# Side-chain recognition in a minibinder for hydroxyacylglutathione hydrolase

The target is hydroxyacylglutathione hydrolase from Selenomonadaceae.

Target sequence: MIECVTVGDMIPTNSFFYIDDETKHGFLIDAGAEGDRLAAHAKERGWTIERLLLTHCHFDHIGGVNDFLRHISCPVCAAEDSPRYYSDPRWNLSLWGGGAVTLSDVKTFADRAVITLAANPAMTLEVRYTPGHTTDSCIFYAARDRAAFVGDTIFCASVGRTDFPGGDTRALWDSIAREVFTLPPDTILYSGHTEETTVGAEMARYRR

Starting binder sequence: MTEEEKARELFREQVEFMRRLAGIDTSSYREEDLSDAEAIQAFIERKRALFALGVFVAQGLGPLLSPERKEEYERLKRE

Predicted structure:
């Protein structure tokens, strides 16, 4: 099952629980704020969070990680380029927007890594690097559920901006074409800030 | 660099980001009005909400803000 919890008092940001219904084990994708609330949400439902996965390390996607980890201990994982963001409040924008935030002890995954749920190996997430909004941006494709967690790469009816540090407009559109628009058209896209959409709907919007 | 020089560099960077990334009118933000490093740090902190909301609105995501946050953004722009 996939459940969205929108967090952040000022800037609404989506966090996603991806949970195997049989084992109650799963993943948390992004923790932008309210880490105590996200942890309580999982505990109240009897969920075991095997990993916290980051689509990218801007402050509104990582701002709740440290608070979450005070209640639920699990590995935090992100793309290989993520240290330049999570270690630097200027690069992750927290210096200017939310108050300085950094992370430590983040494990990295490579492009095309397959993240497997230990409790049920049939449940996997394929990592696809999507630089453009940030250099550390990635999406997680859940083939079993025909869904992708896309962070700020692509939204319903728009795409991530590319004018922050590390942004690149050409890279963003190359990434979307290569990694998002090649997924099955009925794939549901779960973004960092908007309601869900599908690959097919967004392809039709940007057809050239 | 001294602490004051570092703080003034941060001020210039924040003002540039507010103008370029959030489209905020920064013409009234004058470095000479800030007497020391402590005053500069207070300015940076005071402007965080305006910057965060401005970036979100400039990205075209403003319709996703609550009515209260939309009203706060307009108020902060006038200050």
């Amino acid at each position: 099952m996939i459940e969205c919890v929108t967090v952040g008092d000022m800037i609404p940001t989506n966090s996603f629980f991806y949970i195997d219904d049989e084992t109650k084990h799963g993943f948390l994708i992004d923790a932008g704020a309210e880490g105590d609330r996200l942890a309580a949400h999982a505990k109240e439902r009897g969920w075991t969070i095997e990993r916290l996965l980051l689509t990218h390390c801007h402050f509104d996607h990582i701002g709740g990680v440290n608070d979450f980890l005070r209640h639920i201990s699990c590995p935090v994982c992100a793309a290989e380029d993520s240290p330049r963001y999570y270690s630097d409040p200027r690069w992750n924008l927290s210096l200017w927007g939310g108050g300085a935030v950094t992370l430590s002890d983040v494990k990295t995954f490579a492009d095309r890594a397959v993240i497997t749920l230990a409790a049920n190996p049939a449940m996997t997430l394929e990592v696809r690097y999507t630089p453009g909004h940030t250099t550390d941006s990635c999406i997680f494709y859940a083939a079993r559920d025909r869904a992708a967690f896309v962070g700020d790469t692509i939204f319903c009816a728009s795409v991530g901006r590319t004018d922050f540090p590390g942004g690149d407009t050409r890279a963003l559109w190359d990434s979307i074409a290569r990694e998002v628009f090649t997924l099955p058209p009925d794939t549901i896209l779960y973004s960092g800030h908007t309601e869900e959409t599908t690959v097919g709907a967004e392809m039709a919007r940007y057809r050239r | 660099m001294t602490e004051e020089e570092k703080a003034r560099e941060l001020f210039r960077e924040q003002v540039e980001f507010m103008r370029r990334l959030a489209g905020i009118d920064t013409s009234s933000y004058r470095e000479e009005d800030l007497s020391d490093a402590e005053a500069i740090q207070a300015f940076i902190e005071r402007k965080r909400a305006l910057f965060a909301l401005g970036v979100f609105v400039a990205q075209g995501l403003g319709p996703l803000l609550s009515p209260e946050r939309k009203e706060e953004y307009e108020r902060l722009k006038r200050e």

All structures here are predicted, and each binding outcome is computed from them rather than measured.

## 1. Phe51 to Arg

Mutating Phe51 to Arg in helix 2 of the starting binder, the first baseline, sharply decreases predicted affinity. The phenyl ring lies against the target's Trp96, whereas the arginine variant cannot be placed reliably on the target. A flexible, charged side chain is probably a poor substitute for this aromatic packing.

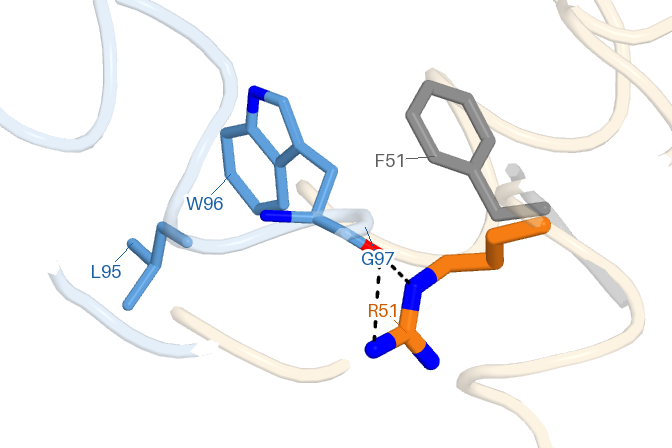
Phe51 to Arg beside target Leu95, Trp96 and Gly97, with the old side chain gray, the new one orange and target residues blue. In every panel, a dashed line is a polar contact in that particular model; the text counts only contacts that most of the models share.

## 2. Gln59 to Asp

Predicted affinity decreases when Gln59, in binder helix 2, becomes Asp. Glutamine rests against the target's Arg161, and aspartate keeps that contact while adding a salt bridge. The ion pair may not repay the cost of stripping water from a short, charged side chain.

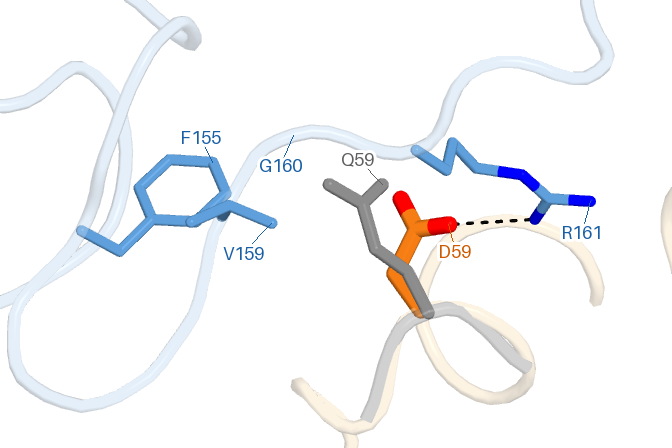
Gln59 to Asp, with target Phe155, Val159, Gly160 and Arg161.

## 3. Glu13 to Phe

Glu13 to Phe, in binder helix 1, brings a large decrease in predicted affinity. Glutamate forms a salt bridge with the target's Arg90 and also touches Trp96. The mutant has no dependable bound model, but phenylalanine cannot supply the charge, which suggests that this ion pair helps position the helix.

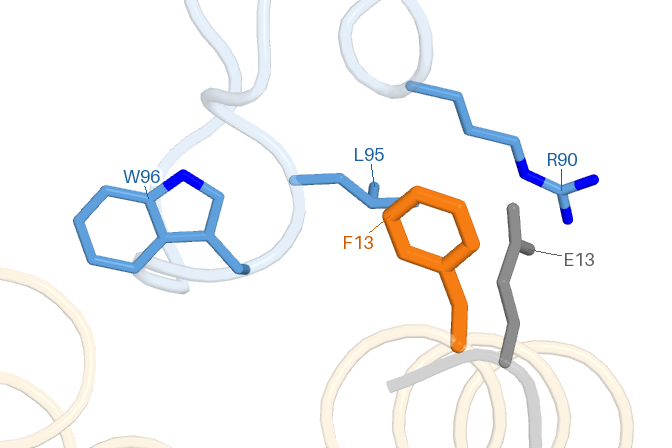
Glu13 to Phe, with target Arg90, Leu95 and Trp96.

## 4. Ala52 to Glu and Leu61 to Val

This step combines Ala52 to Glu in binder helix 2 with Leu61 to Val in the following loop, and predicted affinity decreases steeply. Alanine fits against target Ile11 and Gly97. Glutamate also reaches target Met10 and Phe59 and hydrogen bonds to the Gly98 backbone, while binder Arg48 gains a bond to the backbone of target Ser94. Valine only grazes target His193, where leucine sits firmly. Either a charge among nonpolar groups or looser loop packing could outweigh the added contacts.

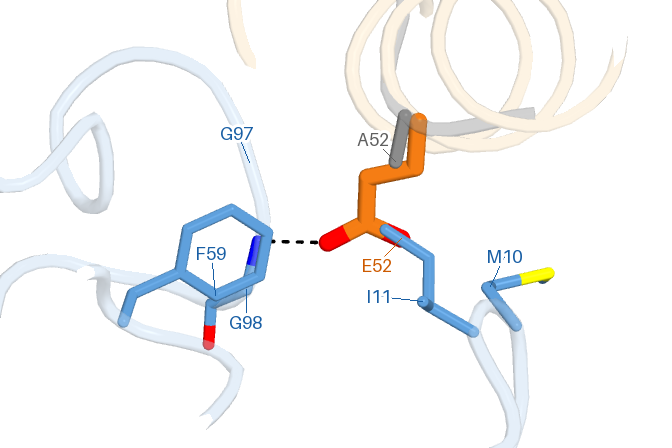
Ala52 to Glu, with target Met10, Ile11, Phe59, Gly97 and Gly98.

## 5. Glu72 to Trp

With Glu72 to Trp in binder helix 3, predicted affinity is essentially unchanged, and the mutation is not kept. Both side chains lie against the target's Met10. Binder Leu65 gains contact with target Pro12, while binder Arg69 loses its salt bridge to target Asp9, so the changes may offset each other.

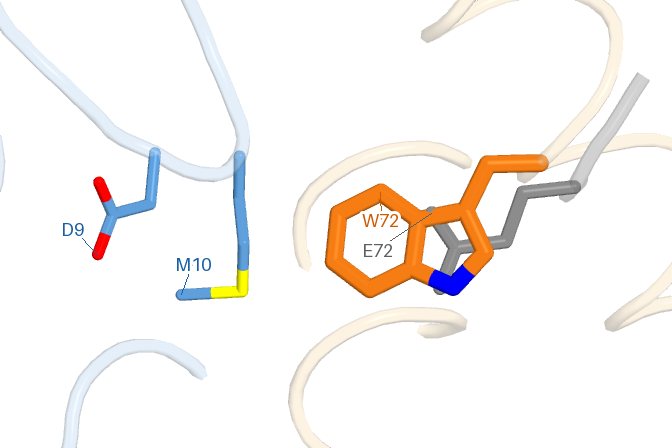
Glu72 to Trp, with target Asp9 and Met10.

## 6. Glu13 to Thr and Arg48 to Glu

Together, Glu13 to Thr in binder helix 1 and Arg48 to Glu in helix 2 greatly decrease predicted affinity. In the baseline, Arg48 hydrogen bonds to the backbone of target Leu95 and lies along Trp96, Gly97 and Gly99. Glutamate cannot donate such a bond, and threonine cannot preserve the salt bridge to target Arg90. No reliable complex emerges, and the two effects cannot be separated.

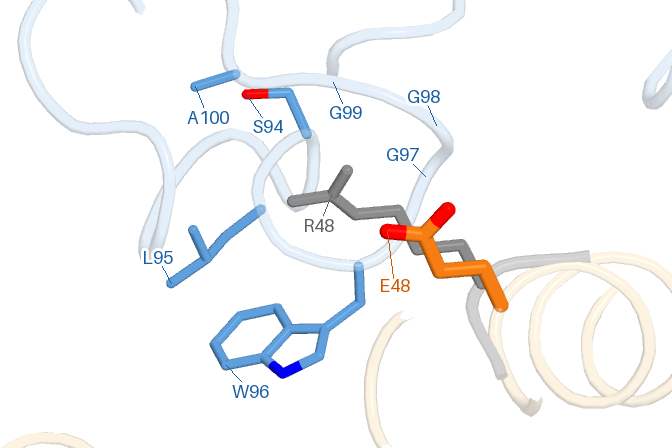
Arg48 to Glu, with the target segment from Ser94 to Ala100.

## 7. Arg48 to Phe

Changing binder Arg48 to Phe decreases predicted affinity. The ring meets target Met10, Phe59, Trp96 and Gly97, but the hydrogen bond to the Leu95 backbone disappears, and binder Ala52 loses touch with target Gly97. Nonpolar contact apparently does not replace a donor suited to backbone carbonyls.

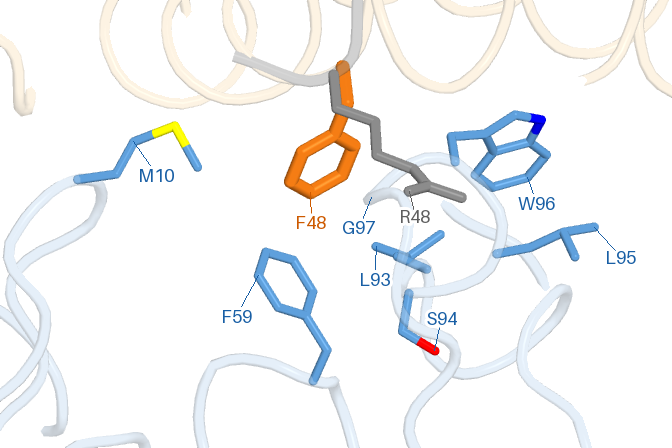
Arg48 to Phe, with target Met10, Phe59 and Leu93 through Gly97.

## 8. Gln14 to Ile

A decrease in predicted affinity follows Gln14 to Ile in binder helix 1. Both residues contact the target's Trp96, and the visible loss lies elsewhere, between binder Ala52 and target Gly97. The contacts at position 14 do not explain the result.

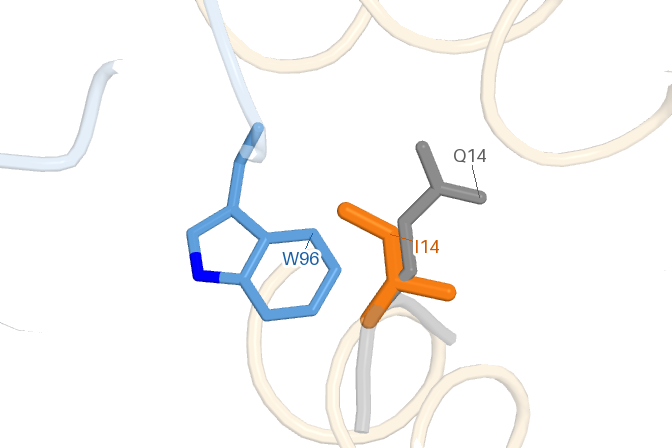
Gln14 to Ile, with target Trp96.

## 9. Arg48 to Thr

Predicted affinity decreases with binder Arg48 to Thr. Threonine touches target Trp96 and Gly98 but makes no hydrogen bond to the Leu95 backbone. Taken with the glutamate and phenylalanine variants, this suggests that the position needs both a donor and the length to deliver it.

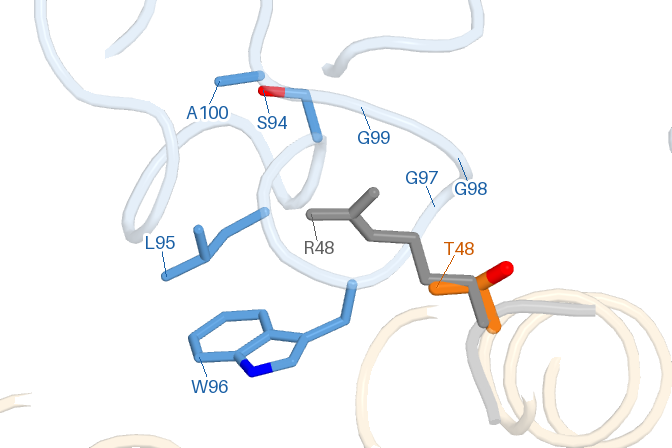
Arg48 to Thr, with target Ser94 through Ala100.

## 10. Phe56 to Leu and Glu72 to Asn

Pairing Phe56 to Leu in binder helix 2 with Glu72 to Asn in helix 3 sharply decreases predicted affinity. In the baseline, Phe56 spans target Ile11, Pro12 and His193, and Glu72 touches target Met10. The mutant's placement is too uncertain to interpret. Since position 72 tolerates tryptophan, the missing ring is the likelier cause, although this step does not isolate it.

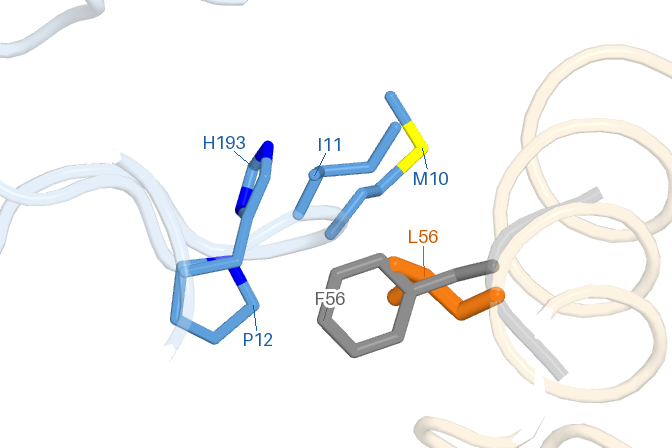
Phe56 to Leu, with target Met10, Ile11, Pro12 and His193.

## 11. Leu64 to Ala

Shortening Leu64 to Ala in the binder's loop decreases predicted affinity. Leucine reaches the target's Thr194, whereas alanine only brushes Pro12 and His193. Binder Leu65 settles against target Pro12, but this seems insufficient to replace the lost packing.

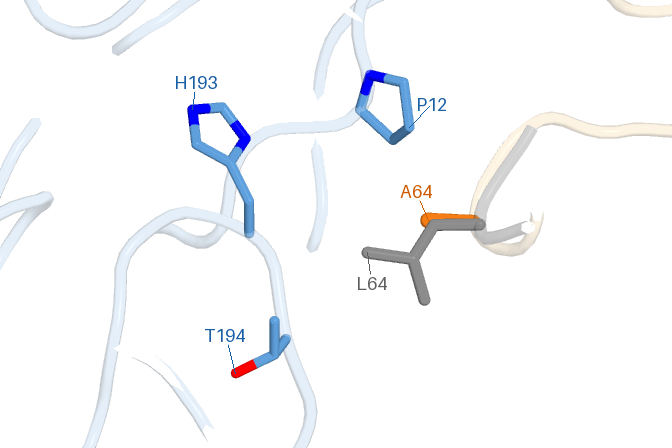
Leu64 to Ala, with target Pro12, His193 and Thr194.

## 12. Ala52 to Ser

Ala52 to Ser in binder helix 2 increases predicted affinity, and this variant replaces the starting design as the baseline. Serine retains the contact with target Ile11 and gives up that with Gly97. No new hydrogen bond appears, so the contacts leave the gain unexplained. A small polar group may suit this site better than the long, charged glutamate of step 4.

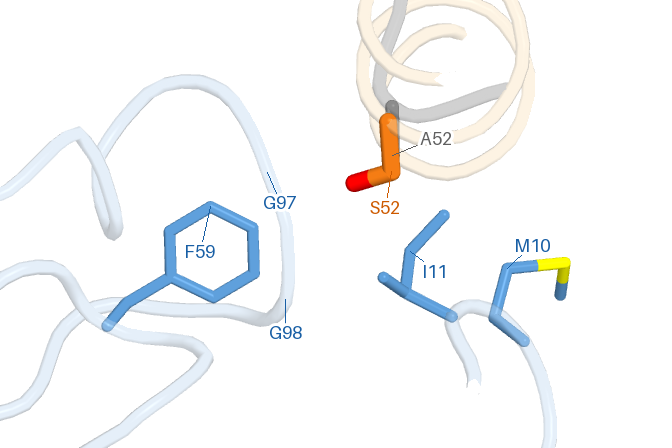
Ala52 to Ser, with target Met10, Ile11, Phe59, Gly97 and Gly98.

## 13. Leu65 to Phe

When Leu65 in the binder's loop becomes Phe, predicted affinity decreases greatly. Leucine skims target Met10 and Pro12, and phenylalanine skims only Met10. The target's Phe155 also exchanges its contact with binder Leu61 for one with binder Gln59. The bulkier ring may shift the loop, though these modest changes hardly account for the size of the loss.

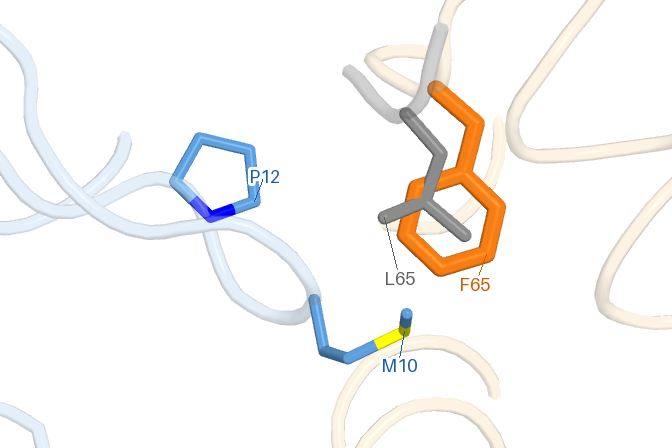
Leu65 to Phe, with target Met10 and Pro12.

## 14. Gln14 to Phe and Leu21 to Tyr

Gln14 to Phe and Leu21 to Tyr, both in binder helix 1, together increase predicted affinity and join Ser52 in the baseline. Phe14 keeps the contact with target Trp96. Tyr21, like leucine, lies against target Asp163 and Phe164 and hydrogen bonds through its own backbone to Arg161. Binder Glu13 gains packing against target Arg90, while binder Arg48 loses it against target Trp96 and Gly97. The rings may cover the same partners more fully, but neither mutation can be credited alone.

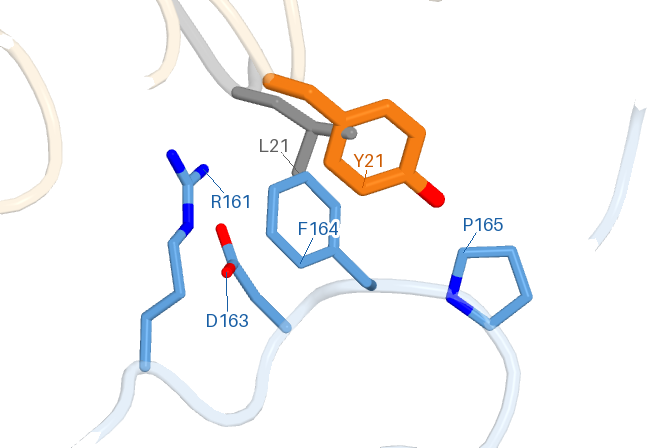
Leu21 to Tyr, with target Arg161, Asp163, Phe164 and Pro165.

## 15. Val55 to Ile

Extending Val55 to Ile in binder helix 2 increases predicted affinity, and the mutation is carried forward. The residue still touches target Phe164 and bonds through its backbone to Arg161, but now reaches Ile11 and Phe59 as well. Binder Ser52 gains contact with target Met10. The extra carbon probably fills a nonpolar gap, outweighing the loss of a baseline hydrogen bond from binder Gln59 to the backbone of target Val159.

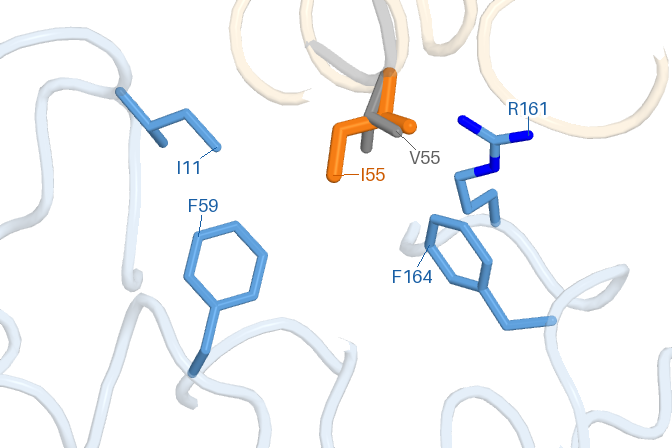
Val55 to Ile, with target Ile11, Phe59, Arg161 and Phe164.

## 16. Phe56 to Leu

On its own, binder Phe56 to Leu causes a large decrease in predicted affinity. Leucine holds target Ile11 but no longer reaches Pro12 or His193. Binder Leu64 moves from target Thr194 to His193, and binder Ile55 and Leu65 lose target Phe59 and Pro12, respectively. A new hydrogen bond from binder Ser52 to the backbone of target Gly97 does not compensate. The ring appears to organize the packing around it.

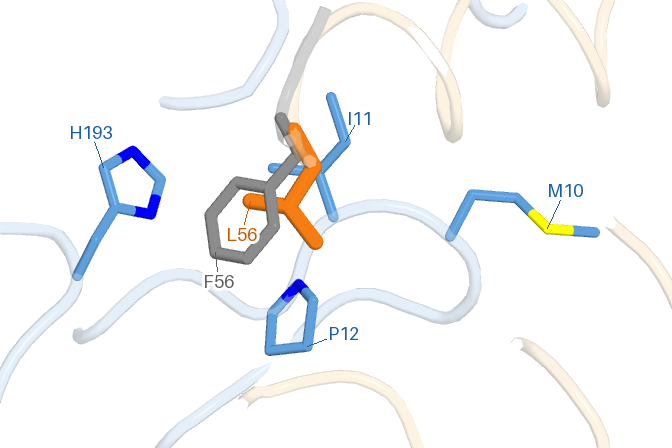
Phe56 to Leu, with target Met10, Ile11, Pro12 and His193.

## 17. Glu13 to Trp and Phe17 to Leu

With Glu13 to Trp and Phe17 to Leu in binder helix 1, predicted affinity decreases, and the baseline stands. Tryptophan contacts target Arg90 and Trp96 but forfeits the salt bridge, while leucine keeps target Trp96 and loses Leu93. Binder Arg48 also loses a hydrogen bond to the backbone of target Trp96. Either mutation, or both, could be responsible.

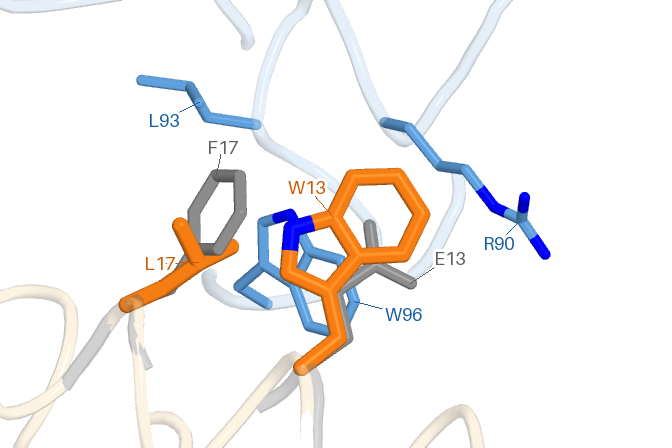
Glu13 to Trp and Phe17 to Leu, with target Arg90, Leu93 and Trp96.

## The resulting design and what the predictions favor

The best design is the baseline from step 15, carrying Gln14 to Phe, Leu21 to Tyr, Ala52 to Ser and Val55 to Ile. Its predicted affinity is far above that of the start, and its interface is modelled with confidence.

Final binder sequence: MTEEEKARELFREFVEFMRRYAGIDTSSYREEDLSDAEAIQAFIERKRALFSLGIFVAQGLGPLLSPERKEEYERLKRE

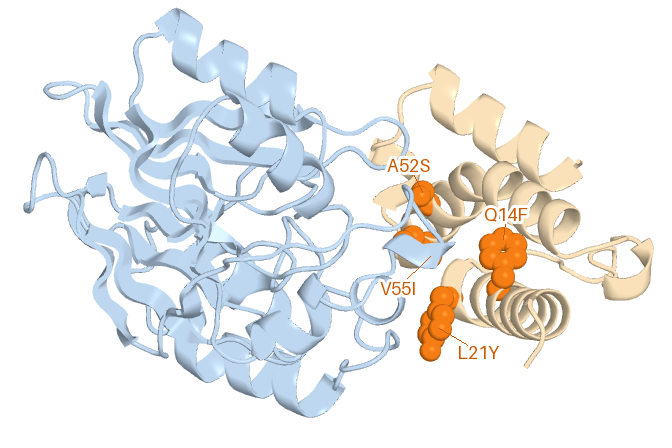
The final complex, with the target pale blue, the binder pale orange and side chains that differ from the start as orange spheres.

The predictions favor aromatic side chains around the target's Trp96, supplied by binder Phe14, Phe17 and Phe51. Beside them, they favor an acid at binder position 13 to pair with target Arg90, and a long donor at position 48, where arginine bonds to the backbone of target Ser94, Leu95 and Trp96.

Around the target's Ile11, the preferred binder residues are a small serine at 52, isoleucine at 55 and a ring at 56 that extends to target Pro12 and His193. The backbones of binder Tyr21 and Ile55 hold target Arg161, although the benefit of Tyr21 is seen only together with Phe14. In the binder's loop, leucines at 61, 64 and 65 fare better than the replacements tried, with position 61 tested only in a pair.

The predictions disfavor removing the charges at binder positions 13 and 48, shrinking 56 or 64, enlarging 65, and introducing arginine at 51, aspartate at 59, isoleucine at 14 or, less certainly, glutamate at 52. An added salt bridge or hydrogen bond does not by itself ensure higher predicted affinity. The gains come with mutations that preserve the main polar anchors and appear to refine the fit around them.